# Side-chain replacements in a minibinder against a pentapeptide repeat protein

The target is a pentapeptide repeat-containing protein, or possibly one domain of it. Its site is a spread of loops in which acidic side chains mix with arginines, exposed backbone and a few nonpolar groups.

Target sequence: MTRGKAKQEFRDRRRPDLPVDPPVARGDDLFRGPEIAIARSTISELERDGLSATSLSIESCVLNRVALPDSTFATITLRDARLVGCDLANLKTRALTALRVELLDCRMTGFRVEEPAECHDVLISQGLQSYTQFAYARFKSAEFDACNFEDANFLGADLQGCIFRGCNLHNADMRGAKMKDADLRGSQVEGLRLHPADLYGAMVDPSQAMIFAALLGIRIR

Starting minibinder, 90 residues: SEVDGVTLESLMENEKLLRRLARRLFRSSDPIARELQAIIDRYIRANRQNNATGGKDPALRAKYEQADKDLKDYARKHYTDEDLRATLRQ

A model of the two together, with the target as the first chain:
Amino acid sequence: MTRGKAKQEFRDRRRPDLPVDPPVARGDDLFRGPEIAIARSTISELERDGLSATSLSIESCVLNRVALPDSTFATITLRDARLVGCDLANLKTRALTALRVELLDCRMTGFRVEEPAECHDVLISQGLQSYTQFAYARFKSAEFDACNFEDANFLGADLQGCIFRGCNLHNADMRGAKMKDADLRGSQVEGLRLHPADLYGAMVDPSQAMIFAALLGIRIR
Amino acid sequence: SEVDGVTLESLMENEKLLRRLARRLFRSSDPIARELQAIIDRYIRANRQNNATGGKDPALRAKYEQADKDLKDYARKHYTDEDLRATLRQ
């Protein structure tokens, strides 16, 4: 009997379980009230600048070009969701739970989670993620593809087994992060803040290894 | 309309319109528009940080001055004032 938990740490992320053609949800009442719950729907071309609510729950939905910049929540729960071209800049939440979520081409500049986020089977791809705050977040089976994490905060985050494919990690903070089996190959790591021990078990390419050697004070000629 | 007569310089003094511009530019798949959008985001952040100290923190002021220069240089290289107005009208 193989231990499923150990194998799960190296498995491909699971994708959102979405209806084939979710019905379009419309109406001025969307994203209103203190507790917002939307399920099994497509939401498109909607803007709520500076929204303040207690909770946001999105389940089995596709969000296309939905803008919630500068909004504040106590809790956000995303389950089986695909967000495409959404604007989440400077959104602040106390708590975040994401399960089987794709954030594609989203503007996440300054997106902030105050408590340790729980993110399982998450893809973040393209868009802008500068200044995001994910301190102590737990990422399991997460993939980051062509992301711009310049100045992002991953202090103390659990990034074990995560894949950073073609990302900009300049000045990102990963000090104290768990990086075992994390794959950084192909990402820009100049200026990435790490303690040398944080790299234990991470996969890097030769040019990245040269950059990290300089962190140790090694002189390369 | 509220967009008539807008210039890059007036936009840089009007954060609401500048945020709207960034949102409209973000919708584009054009790499030039996406780069301007990202530069605007850096400018807004740097301007807010500098203003919070009354301009008295030299490091934050230098960051603001660089962001200001970057926005002016890039926008003037690729956009006319009418291009900016058209984008805001989308």

All structures and changes in binding described here are computed predictions, not measurements.

On helix 2 of the starting binder, Arg19 and Arg23 face an acidic patch formed by target Glu47, Asp49 and Asp70, while Phe26 rests against target Gly85, Cys106 and Arg107. On helix 3, Arg34 pairs with target Asp105, Asp41 pairs with target Arg107, and Arg45 lies against target Tyr131. Each candidate is made from the best design so far, called the parent, and compared with it.

## Arg23→Tyr and Phe26→Gln

The Arg23→Tyr, Phe26→Gln variant is predicted to bind far less tightly than the parent. Binder Arg23 gives up salt bridges to target Glu47 and Asp49, which a neutral tyrosine cannot make, and the ring beside target Gly85 becomes a flexible amide. The candidate cannot be placed reliably on the target, so its contacts are unknown and either replacement could be responsible. Neither is kept.

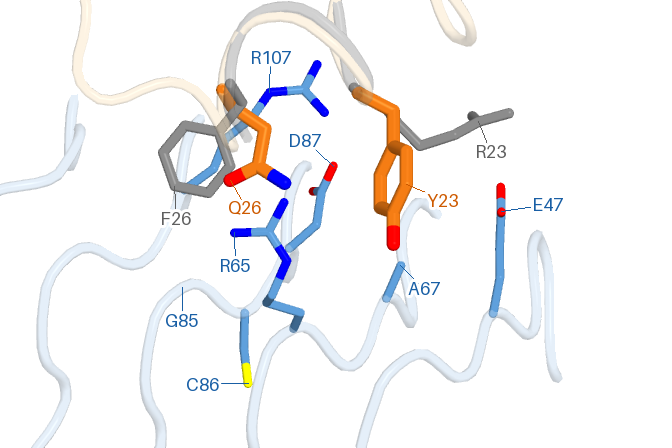
Arg23→Tyr and Phe26→Gln laid onto the parent's pose, with old side chains gray, new ones orange and target residues, including Glu47, Gly85 and Arg107, blue. Here and below, any dashes link polar atoms that lie close in one sampled model; the text goes by what most predictions agree on, which may be fewer bonds.

## Gln37→Trp and Lys63→Tyr

With Gln37→Trp and Lys63→Tyr, the modelled grip on the target is far looser than before. In the parent, Gln37 on helix 3 lies against target Arg107, while Lys63 on helix 4 has no lasting contact. A bulky indole may crowd the interface at position 37, but no dependable structure emerges to confirm this. The parent stays.

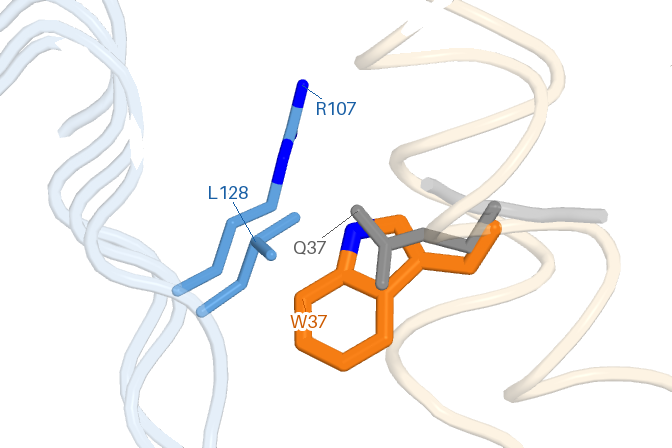
Gln37→Trp beside target Arg107 and Leu128.

## Ala22→Tyr and Arg45→Tyr

The binder is modified through Ala22→Tyr and Arg45→Tyr, and its predicted affinity holds about steady. Where binder Ala22 only grazes target Arg107, Tyr22 presses against it and forms a hydrogen bond. Binder Tyr45 keeps the contact with target Tyr131 and adds Gly110, and binder Arg42 reaches target Tyr131 and Glu150. However, binder Arg23 loses its salt bridges, so gains and losses may cancel. Neither tyrosine is carried forward.

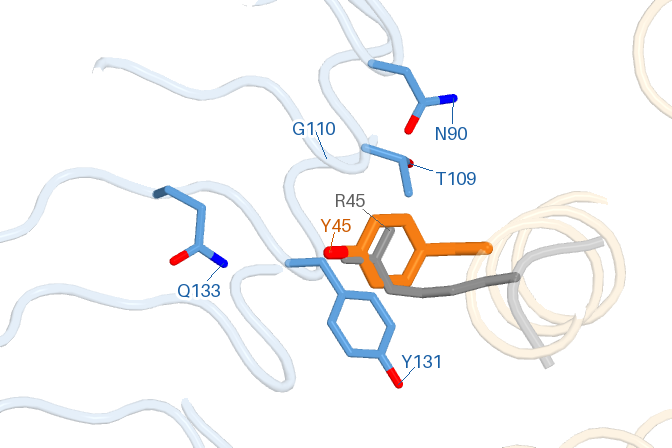
Arg45→Tyr among target Asn90, Thr109, Gly110 and Tyr131.

## Ala22→Leu and Gln37→Phe

Should Ala22→Leu and Gln37→Phe be made, recognition of the target is expected to deteriorate sharply. Both binder positions border target Arg107, and larger hydrophobic groups might crowd it or shield its charge without offering a polar partner. This is only an inference, since the modelled placement is uncertain. The candidate is set aside.

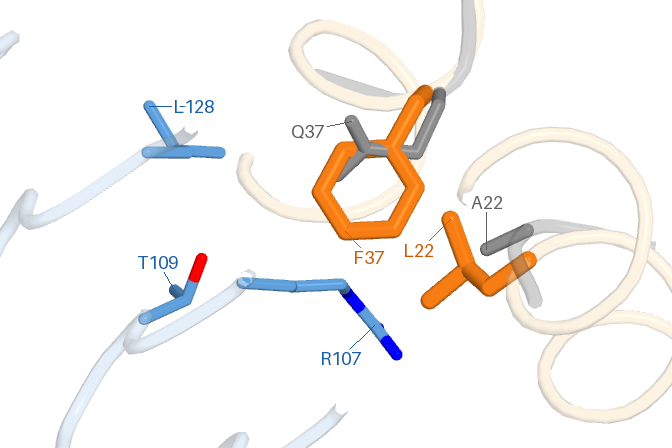
Ala22→Leu and Gln37→Phe overlaid on the parent's pose near target Arg107, Thr109 and Leu128.

## Phe26→Glu and Arg48→His

The candidate carrying Phe26→Glu and Arg48→His is computed to bind much less tightly than the parent. Binder Glu26 would bring a negative charge near target Asp105, where repulsion is plausible. The parent's Arg48 only brushes target Asp70 and Asn90, but its share of the loss cannot be separated, and the new contacts are unresolved. Both replacements are dropped.

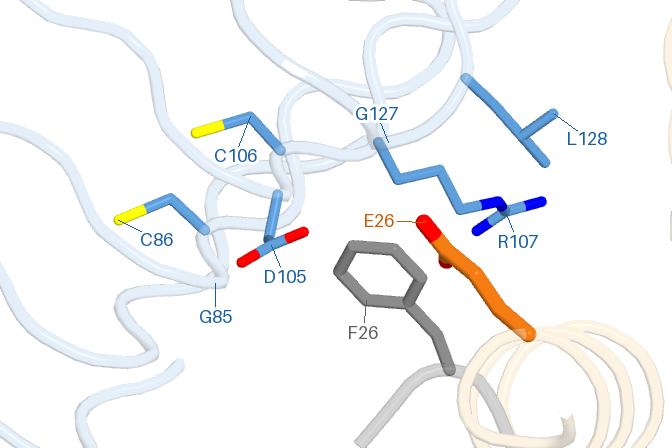
Phe26→Glu near target Gly85, Asp105, Cys106 and Arg107.

## Phe26→Asn and Asp41→Leu

After Phe26→Asn and Asp41→Leu, the predicted grip is much looser, and no trustworthy arrangement of the complex appears. Besides the ring at position 26, the binder loses the Asp41 carboxylate, which forms a salt bridge with target Arg107 and a hydrogen bond with target Thr109. Leucine is similar in shape but can make neither interaction, which may explain the loss. The parent is unchanged.

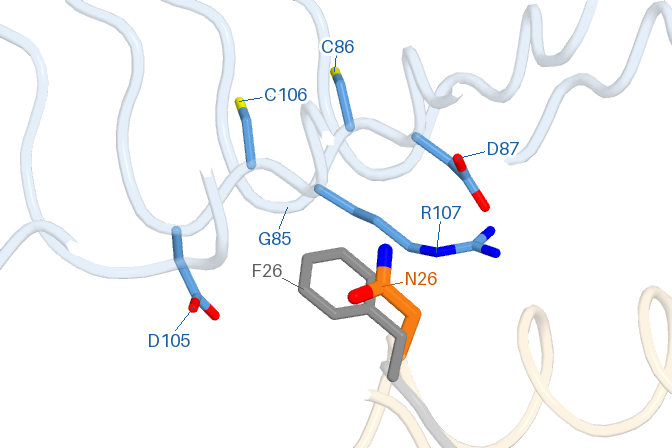
Phe26→Asn superimposed on the parent's pose beside target Gly85, Asp105 and Arg107.

## Arg45→Gln

Arg45→Gln is the only replacement, and computed affinity rises substantially. Like the arginine, binder Gln45 lies against target Tyr131, but it also hydrogen-bonds to target Asn90. Binder Asp41 gains contact with target Leu128, and binder Gln49 with target Tyr131. The shorter, neutral amide seems to suit these uncharged polar loop residues and may let helix 3 seat better. This candidate becomes the parent.

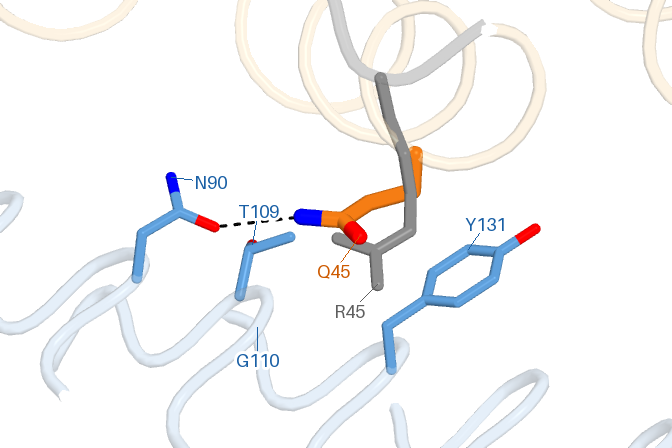
Arg45→Gln with target Asn90, Thr109, Gly110 and Tyr131.

## Arg19→Ser and Phe26→Asn

If Arg19→Ser and Phe26→Asn are made, predicted recognition improves. Binder position 19 trades a salt bridge with target Asp70 for a hydrogen bond to target Arg107. Position 26 trades broad ring contact for a hydrogen bond to the backbone of target Asp105.

Helix 2 also seems to settle differently. Binder Ala22 now meets target Arg107, which binder Gln37 leaves, and binder Arg23 shifts from target Pro69 to Glu47 and Ala67. Small polar groups may fit these loops well, though neither replacement can take sole credit. Both join Gln45 in the parent. Since Asn26 is acceptable here, Leu41 becomes the likelier cause of the earlier loss.

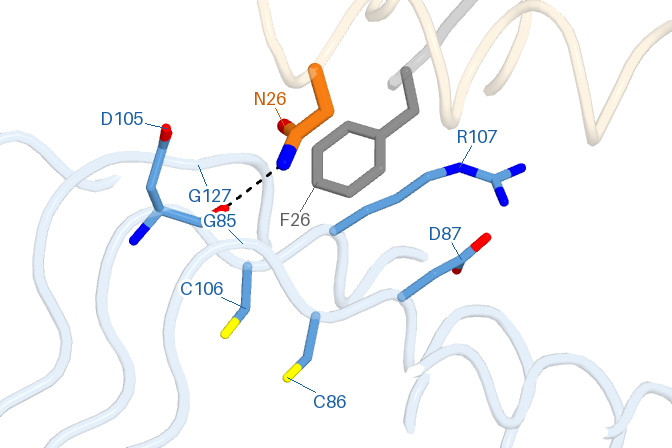
Phe26→Asn beside target Gly85, Asp105, Cys106 and Arg107.

## Asn26→Leu and Ala38→Pro

The Asn26→Leu, Ala38→Pro variant is predicted to bind less tightly than the parent. Binder Leu26 touches target Arg107, but its side chain cannot bond to the Asp105 backbone. Binder Pro38 meets target Leu128 as alanine does, yet proline lacks the backbone NH that helps hold a helix together. Distortion of helix 3 would fit the other changes: target Thr109 loses its hydrogen bond with binder Asp41 and its contact with binder Gln45. The parent stands.

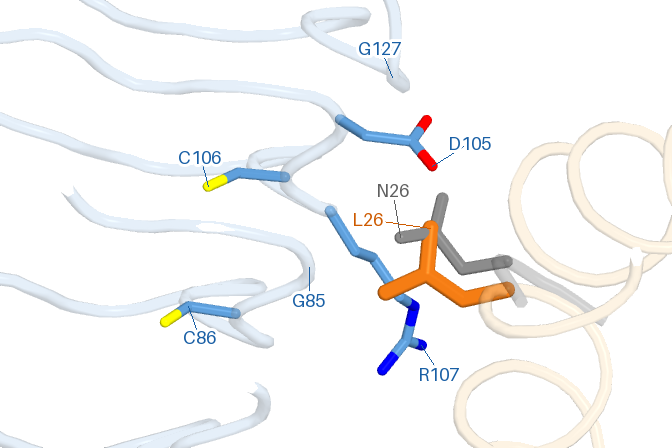
Asn26→Leu near target Asp105, Cys106 and Arg107.

## Asn26→Leu and Arg27→Trp

With Asn26→Leu and Arg27→Trp, the modelled grip is about the same as before. Binder Leu26 again exchanges the backbone bond for contact with target Arg107. The parent's Arg27 pairs with target Glu45 but sits near the like charge of target Arg65. Trp27 gives up that pairing, lies against Arg65, bonds to it through its own backbone, and also bonds to the backbone of target Gly85.

Neither replacement is kept. The tolerance of Leu26 here points toward proline as the previous candidate's problem.

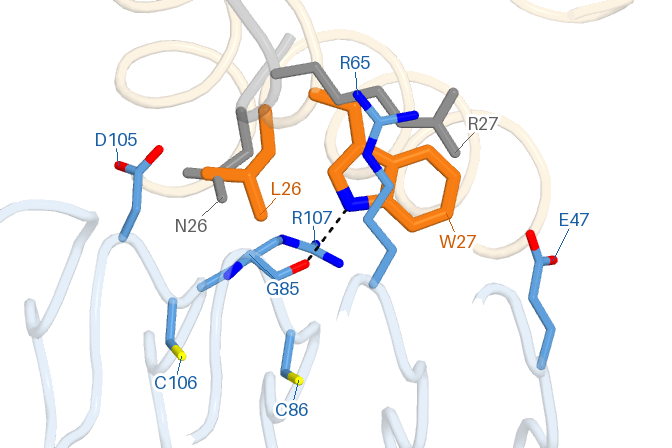
Asn26→Leu and Arg27→Trp with target Arg65, Gly85, Asp105 and Arg107.

## Arg27→Trp

When the binder is modified through Arg27→Trp alone, its predicted affinity stays roughly level. The indole again rests on target Arg65 and bonds to the Gly85 backbone. These contacts and the relief of charge repulsion may be offset by losing the salt bridge to target Glu45 and the hydrogen bond between binder Asp41 and target Thr109. The parent is retained.

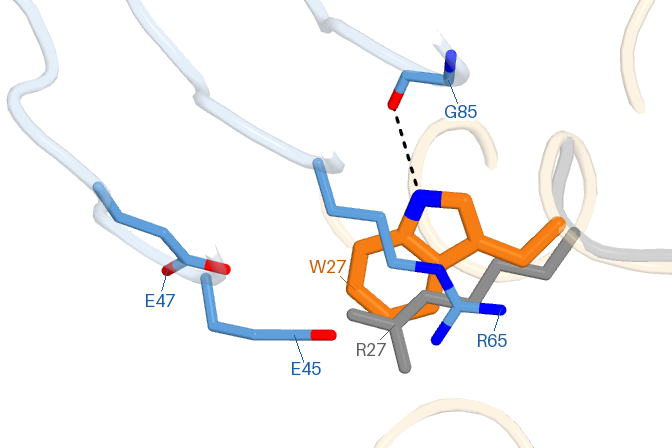
Arg27→Trp among target Glu45, Glu47, Arg65 and Gly85.

## Asn26→Phe and Gln45→Ala

Should Asn26→Phe and Gln45→Ala be made, recognition is expected to deteriorate. Binder Phe26 regains broad contact around target Cys106 but forfeits the bond to the Asp105 backbone. Binder Ala45 still touches target Tyr131 but loses Asn90 and Thr109. Although binder Arg48 picks up a hydrogen bond to target Asn90, the new contacts apparently do not make up for removing both amides. The candidate is dropped.

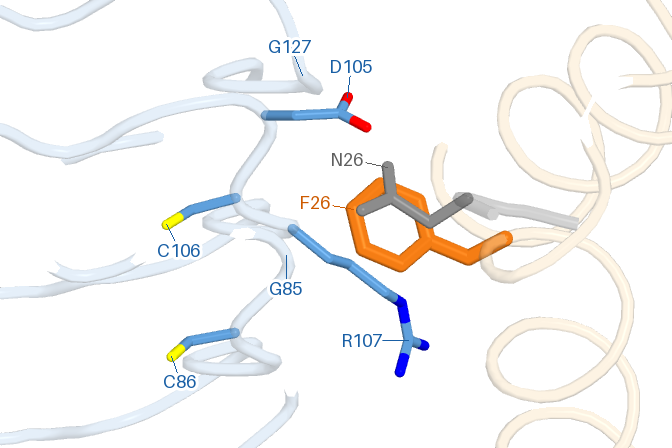
Asn26→Phe beside target Gly85, Asp105, Cys106 and Arg107.

## Arg27→Trp and Gln37→Ala

The variant with Arg27→Trp and Gln37→Ala is computed to bind more tightly than the parent. Binder Trp27 makes its familiar contacts with target Arg65 and Gly85. Binder Ala37 scarcely reaches target Leu128, which also loses binder Ala38 and Asp41 and meets Asn26 instead.

Because Trp27 alone makes little difference, the gain points to Ala37, at least alongside the tryptophan. A small residue may leave room for a better fit, consistent with the losses in both candidates with an aromatic ring here. Both replacements enter the parent.

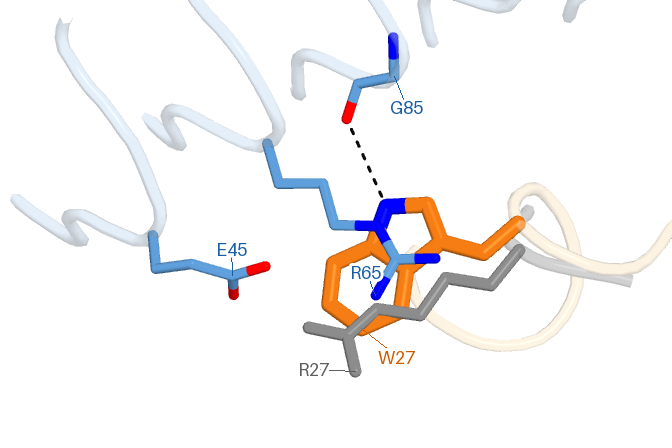
Arg27→Trp with target Glu45, Arg65 and Gly85.

## Ser19→Gln and Ile44→Trp

The predicted grip of the Ser19→Gln, Ile44→Trp candidate is looser than before. Binder Gln19 preserves the hydrogen bond to target Arg107. Position 44 remains marginal, skimming target Arg107 as isoleucine and Asn90 as tryptophan. The contacts do not explain the decline, and the parent stays.

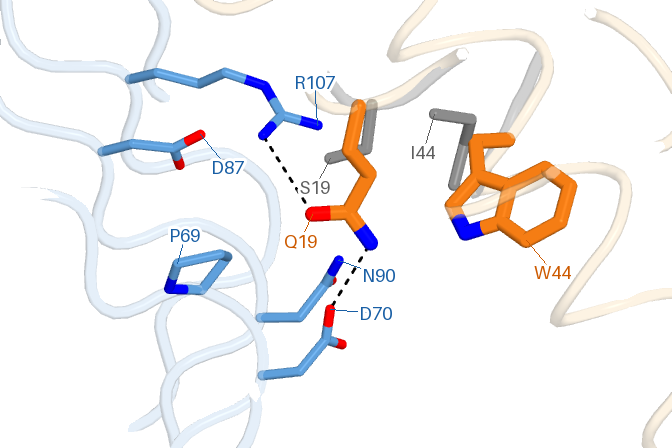
Ser19→Gln and Ile44→Trp near target Asp70, Asn90 and Arg107.

## Arg23→Leu and Arg48→Asn

The binder is altered through Arg23→Leu and Arg48→Asn, and its modelled affinity falls. In the parent, Arg23 forms salt bridges with target Glu47, Asp49 and Asp87, and Arg48 pairs with target Asp70. Leu23 merely leans on target Asp87 and Arg107, and Asn48 finds no stable partner. A new bridge from binder Lys16 to target Asp49 seems too little to replace the lost charge pairing. Both arginines stay.

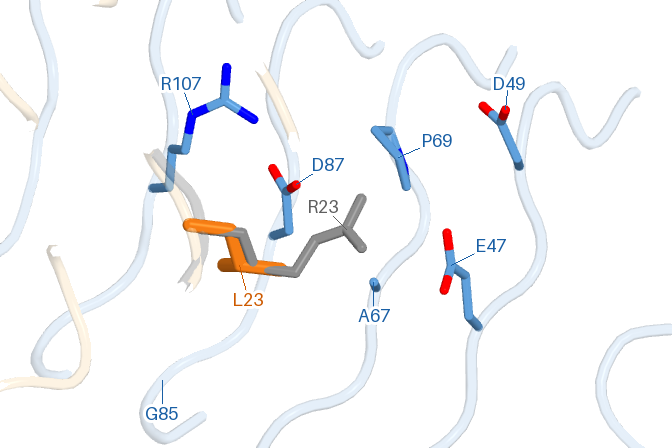
Arg23→Leu among target Glu47, Asp49, Asp87 and Arg107.

## Ser19→Leu and Trp27→Asp

If Ser19→Leu and Trp27→Asp are made, predicted recognition deteriorates greatly. Binder Leu19 lacks the hydroxyl that bonds to target Arg107. Binder Asp27 might attract target Arg65, but it has neither the indole's broad face nor its hydrogen-bond donor for the Gly85 backbone. The complex is too uncertain to show which loss matters more, and neither replacement is kept.

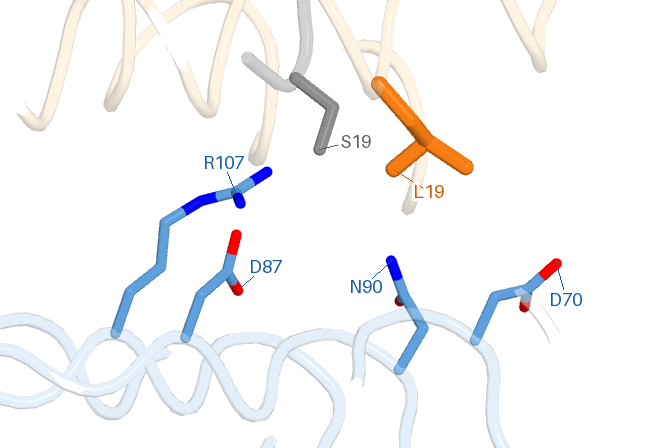
Ser19→Leu near target Asp70, Asp87, Asn90 and Arg107.

## Arg19→Ser, Phe26→Asn, Arg27→Trp, Gln37→Ala and Arg45→Gln together

The best design overall carries these five replacements. It is predicted to bind far more tightly than the starting binder, and its interface is modelled with confidence.

Final sequence: SEVDGVTLESLMENEKLLSRLARRLNWSSDPIARELAAIIDRYIQANRQNNATGGKDPALRAKYEQADKDLKDYARKHYTDEDLRATLRQ

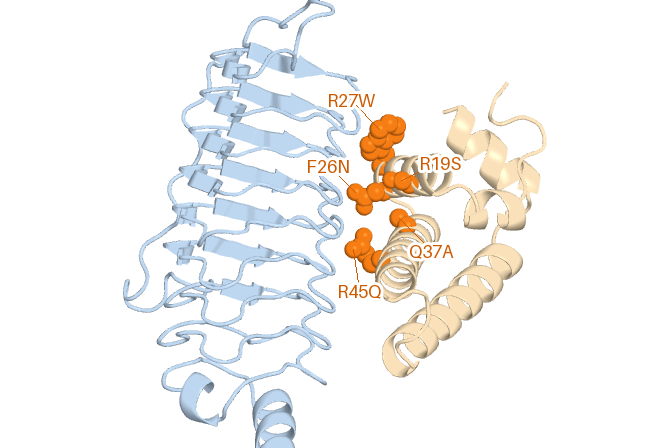
The whole final complex, with the target pale blue, the binder pale orange and side chains that differ from the start as orange spheres.

The predictions favor a binder that surrounds target Arg107 with compact side chains: Ser19 for a hydrogen bond, Ala22 for close contact, and Asp41 for a salt bridge and a further bond to target Thr109. Positive charge belongs opposite the target's acids, with binder Arg23 facing Glu47, Asp49 and Asp87. Binder Arg34, Arg42, Arg48 and Lys63 pair with target Asp105, Glu150, Asp70 and Asp151, respectively.

The clearest single preference is glutamine at binder position 45, spanning target Asn90 and Tyr131. The predictions also favor Asn26 together with Ser19, and Trp27 together with a small residue at 37, with both Asn26 and Trp27 bonding to exposed target backbone.

The warnings are less certain, because each comes from paired replacements. Predicted binding suffers in candidates that remove the binder's charge at 23 or 41, place an acid at 26 or 27, put an aromatic ring at 37, trim position 45 to alanine, or introduce proline into helix 3.